The target was a PadR family transcriptional regulator from Lysinibacillus alkalisoli.

Target sequence: MYDMFMDNNNEKWLNQLKKGMLELSVLLILKKGDSYGYEIVKTMNQLEAFTISQAAIYPVLKRLLTAQYITSYWVEVENNPARKYYKITEEGISLLTQRMVDYESLYTAIQFLDKEL

Starting nanobody, numbered sequentially along the chain: QVQLVESGGGLVQTGDSLRLSCAASGRTDGIYTMGWFRQAPGKERELVAAIDVSDGSTYYADFAKGRFTISRDNAKNMLYLRMSSLKPEDTAVYYCAAEAIEIKSGVLTSEQYWGQGTQVTVSS

All structures and outcomes came from a prediction model rather than from measurement, so real binding may differ.

## Trial 1: S54Y

It seemed that S54Y, in CDR2, left predicted affinity higher than in the starting design. The binder's Ser54 had rested against Tyr58, on a target helix, and the new tyrosine kept that partner. An aromatic ring offers much more surface than serine, which probably let it pack more fully against the target's ring. This variant became the reference.

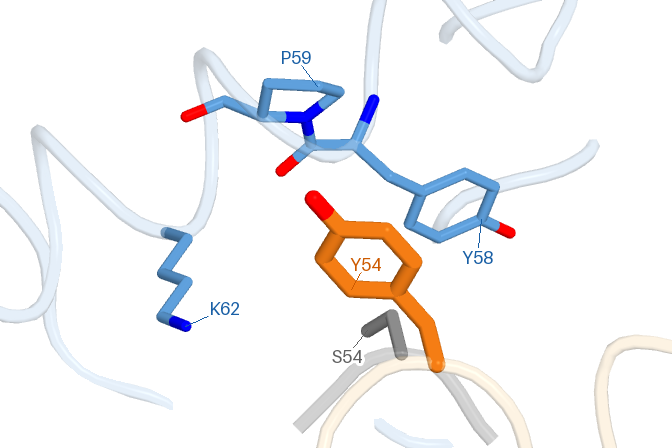
S54Y beside target Tyr58, Pro59 and Lys62, with the old side chain gray, the new one orange and target residues blue. Throughout, dashed lines are the polar contacts of just the one model drawn; the description keeps to bonds found in a majority of the models.

## Trial 2: S57R

What S57R did was sharply reduce predicted binding. Ser57, in CDR2, had formed a hydrogen bond with Lys84 on a target strand. The arginine variant could not be placed on the target with confidence, so its contacts were unknown. A long, positive side chain beside a lysine may have brought both crowding and repulsion. Serine was retained.

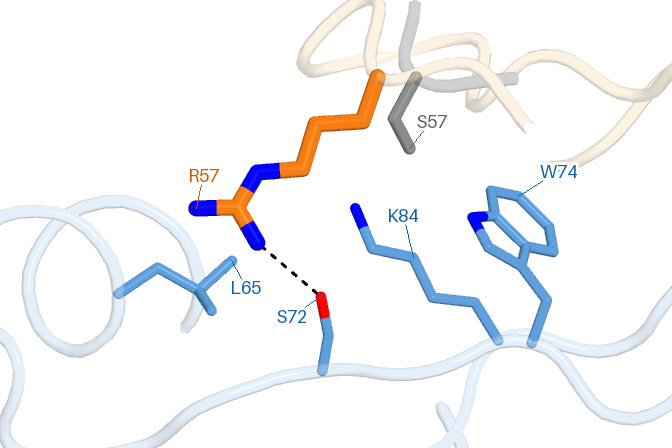
S57R with target Leu65, Ser72, Trp74 and Lys84.

## Trial 3: Y59N

The Y59N variant was predicted to be a far weaker binder than the reference. Tyr59, in CDR2, had lain against the target's Trp74, Glu76 and Ala82 and made a hydrogen bond to Glu76. Asparagine touched only Trp74. It was apparently too short to span this patch or reach the carboxylate, and the substitution was dropped.

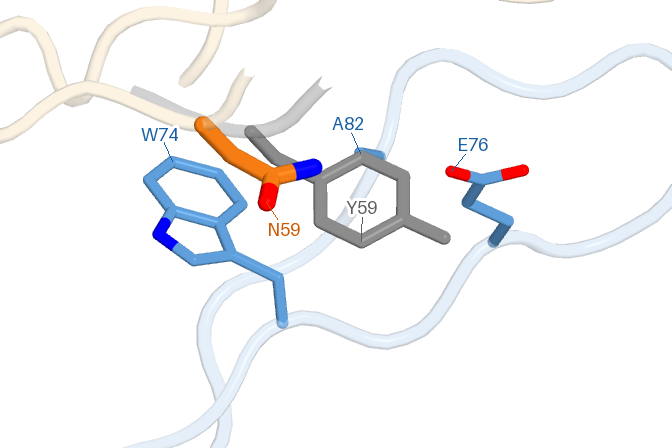
Y59N with target Trp74, Glu76 and Ala82.

## Trial 4: A97M

Modelled affinity came out lower with A97M, at the base of CDR3. Methionine met the target's Pro81 just as alanine had, but elsewhere the binder's Leu108, Gln112 and Trp114 lost their packing against target Val41, Asn80 and Asn79, respectively. This suggested that the space beside the proline was tight and that extra bulk shifted the surrounding interface. Alanine stayed.

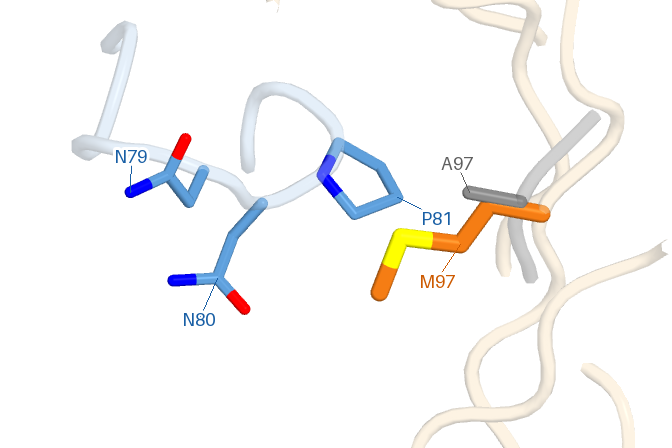
A97M with target Asn79, Asn80 and Pro81.

## Trial 5: S110P

S110P, in CDR3, basically left predicted binding as it was. Proline sat against the target's Tyr38, as serine had, although a hydrogen bond from the binder's Gln112 to target Asn80 disappeared. The loop seemed to tolerate the rigid ring without profiting from it, and the reference was unchanged.

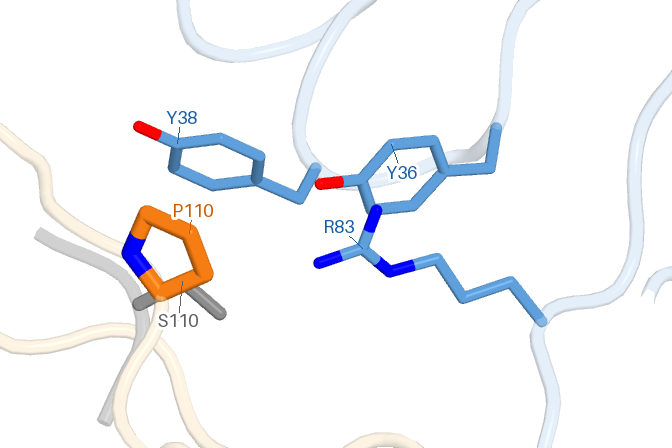
S110P with target Tyr36, Tyr38 and Arg83.

## Trial 6: Y59W

The Y59W variant was expected to bind more weakly than the reference. Tryptophan still covered the target's Trp74 and Glu76, but it lost the Ala82 contact and the hydrogen bond to Glu76. The binder's framework residue Leu47 also moved its contact from Glu76 to Ala82. An aromatic ring alone was apparently not enough, perhaps because tyrosine's shape placed a hydroxyl where the glutamate could accept a hydrogen bond. Tyr59 was kept.

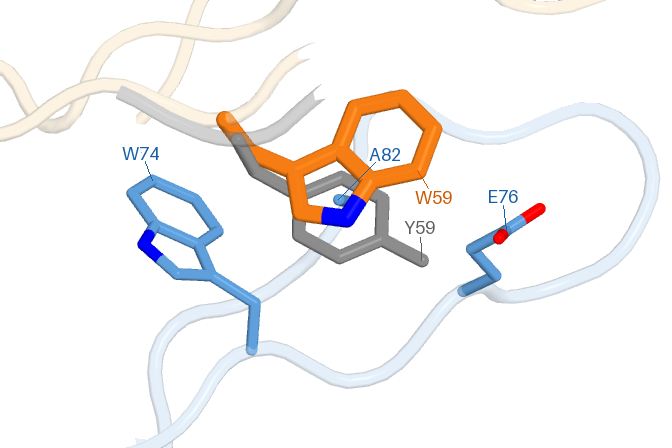
Y59W with target Trp74, Glu76 and Ala82.

## Trial 7: T33D

It appeared that T33D, in CDR1, left computed affinity lower. Both threonine and aspartate touched the target's Pro81, but with aspartate the binder's Gln112 no longer packed against target Asn80, nor its Trp114 against Asn79. A carboxylate is costly to strip of water and a poor match for a nonpolar proline ring, which may have unsettled the grip on this target loop. Threonine remained.

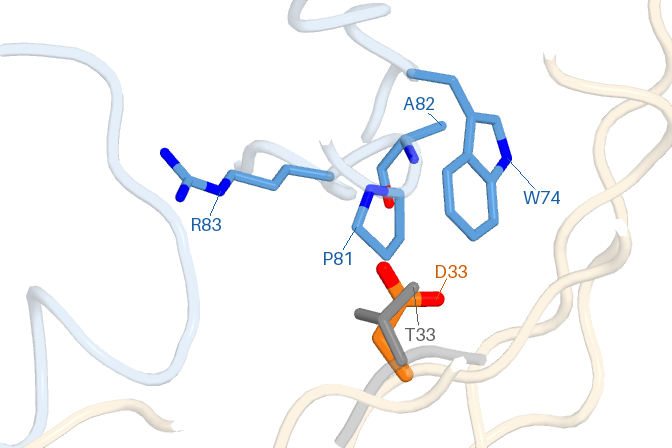
T33D with target Trp74, Pro81, Ala82 and Arg83.

## Trial 8: Y54K

The effect of Y54K was to reduce predicted binding. Lysine still reached the target's Tyr58, so the partner at this CDR2 position was unchanged. A flexible, charged chain probably made a poorer surface for that ring than a flat, rigid tyrosine did. The reference kept Tyr54.

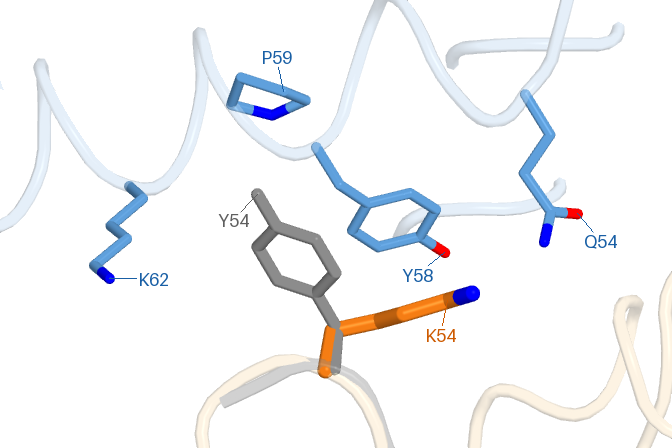
Y54K with target Gln54, Tyr58, Pro59 and Lys62.

## Trial 9: Y54V

The Y54V variant was modelled as a weaker binder than the reference. Valine also contacted the target's Tyr58. Elsewhere, the binder's Thr33 gained a hydrogen bond to the backbone of target Ala82, while its Asp52 lost contact with target Lys84. Since serine, lysine and valine all fell short of tyrosine, the position seemed to reward a broad aromatic face rather than length or hydrophobicity alone. Valine was not adopted.

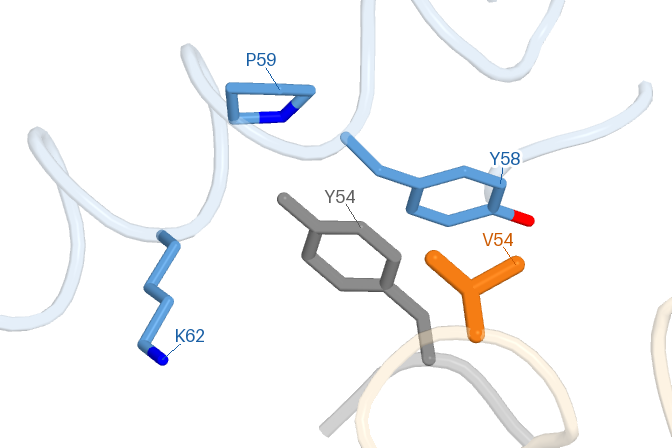
Y54V with target Tyr58, Pro59 and Lys62.

## Trial 10: I101S

Predicted affinity came out higher with I101S, in CDR3. Isoleucine had touched the target's Tyr38 and Gln54, whereas serine touched only Tyr38. However, the backbone of the binder's Ser110 gained a hydrogen bond to Tyr38, and its Leu108 gained packing on that ring while leaving target Asn45. Removing bulk probably allowed the loop to settle more closely around Tyr38. This design, carrying S54Y and I101S, became the reference.

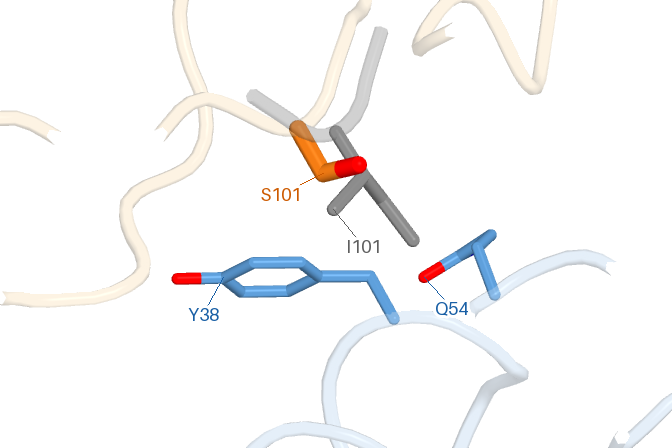
I101S with target Tyr38 and Gln54.

## Trial 11: T58V

What T58V did, in the model, was leave binding about where it had been. The binder's Thr58, in CDR2, only grazed the target's Trp74, and valine did the same. Exchanging a hydroxyl for a methyl group presumably mattered little at so marginal a contact. The substitution was not carried forward.

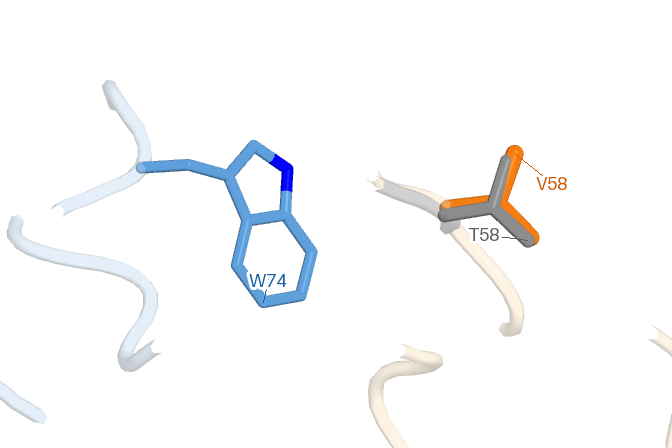
T58V with target Trp74.

## Trial 12: S101N

The S101N variant was a weaker predicted binder than the reference. Asparagine preserved the contact with the target's Tyr38, but the backbone hydrogen bond from the binder's Ser110 to that tyrosine was lost. That bond had also been absent with isoleucine, so small size, more than polarity, seemed to explain the advantage of serine. Ser101 stayed.

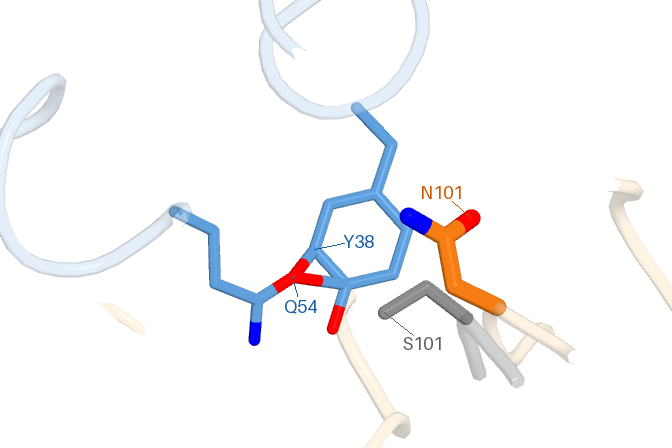
S101N with target Tyr38 and Gln54.

## Trial 13: S57M

It seemed that S57M left modelled affinity lower. Methionine lay against the target's Lys84 but gave up the hydrogen bond that serine had made to it. Nonpolar contact apparently did not replace a hydroxyl next to this charged group. Together with the arginine result, this pointed to a need for a small hydrogen-bond acceptor, and Ser57 was retained.

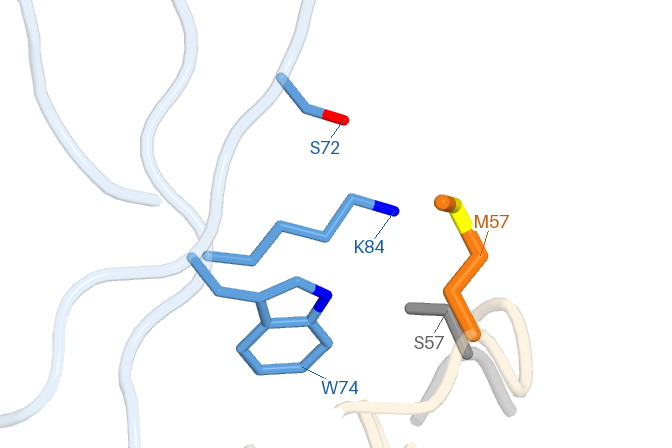
S57M with target Ser72, Trp74 and Lys84.

## Trial 14: Y59R

Y59R reduced predicted binding. Arginine kept the contact with the target's Trp74 and formed a salt bridge with Glu76, but it lost tyrosine's packing against Glu76 and Ala82. The charge pair evidently did not make up for that loss. Among the residues tried here, only tyrosine combined coverage of the whole patch with a polar bond to the glutamate, and it remained in the reference.

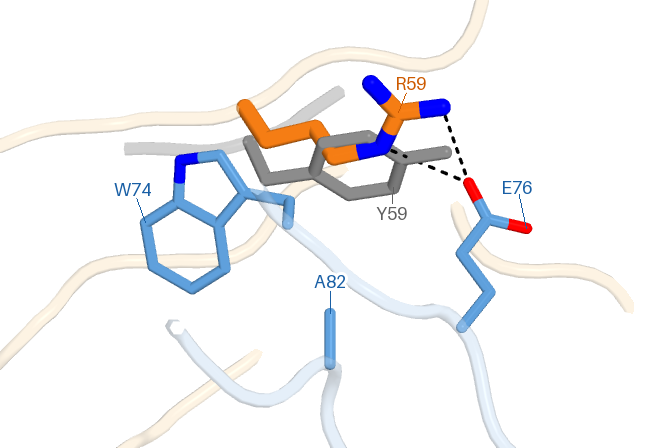
Y59R with target Trp74, Glu76 and Ala82.

## Trial 15: L108D

The L108D variant was about equal to the reference in computed binding. Leu108, in CDR3, had packed against the target's helical residues Tyr38, Val41 and Lys42, with a backbone hydrogen bond to Tyr38. Aspartate packed only against Tyr38, but hydrogen-bonded to it and made a backbone hydrogen bond to Lys42. The polar interactions may have roughly balanced the lost nonpolar surface. Leucine was kept.

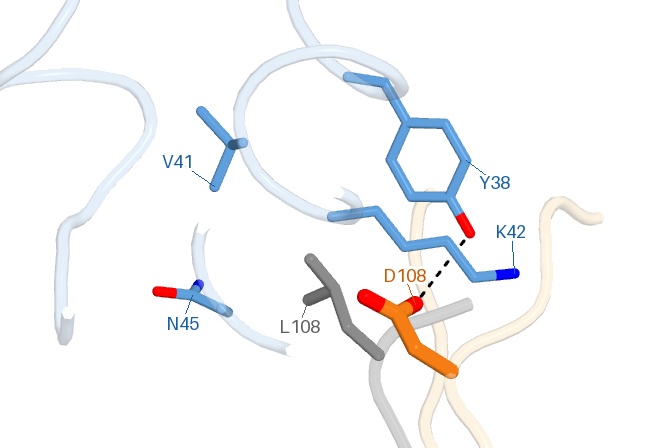
L108D with target Tyr38, Val41, Lys42 and Asn45.

## Trial 16: I51V

It appeared that I51V, in CDR2, left predicted affinity essentially where it was. Isoleucine and valine both made only a glancing contact with the target's Trp74, so removing a carbon probably changed little that the target could sense. The reference stood.

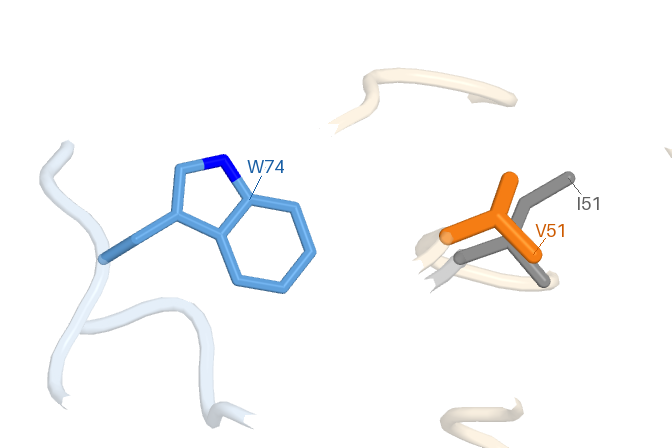
I51V with target Trp74.

## The resulting design

The best design carried S54Y and I101S. It was predicted to bind far better than the starting nanobody, although its modelled interface was only moderately confident.

Final sequence: QVQLVESGGGLVQTGDSLRLSCAASGRTDGIYTMGWFRQAPGKERELVAAIDVYDGSTYYADFAKGRFTISRDNAKNMLYLRMSSLKPEDTAVYYCAAEASEIKSGVLTSEQYWGQGTQVTVSS

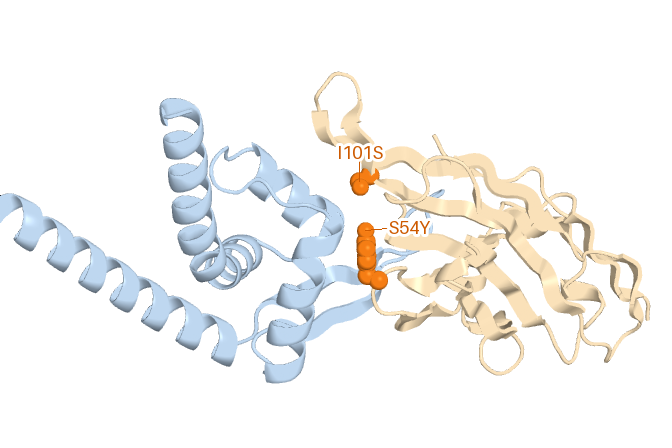
The final complex, with the target pale blue, the binder pale orange and the side chains that differ from the start shown as orange spheres.

## What the target wanted

Along the target's strands and the loop between them, the predictions favored tyrosine at binder position 59, covering Trp74, Glu76 and Ala82 and hydrogen-bonding to Glu76. Shorter, larger and positively charged replacements all fared worse. Target Lys84 was best served by the small hydroxyl side chain of Ser57 rather than by methionine or, especially, arginine. Against target Pro81, the predictions favored compact, uncharged Thr33 and Ala97, and argued against an acid at 33 or bulk at 97. The final model also held salt bridges from binder Asp55 to target Lys84 and from binder Glu99 to target Arg83, but these were never tested by substitution.

On the target's helices, the predictions favored a different approach to each tyrosine. Tyr58 was best met by an aromatic ring at binder position 54, rather than by a small, branched or charged side chain. Tyr38 was best met by a small residue at 101, which appeared to let the CDR3 loop close around it through Leu108 and Ser110. Position 108 accepted either leucine or aspartate, and conservative changes at the peripheral binder positions 51 and 58 made little predicted difference.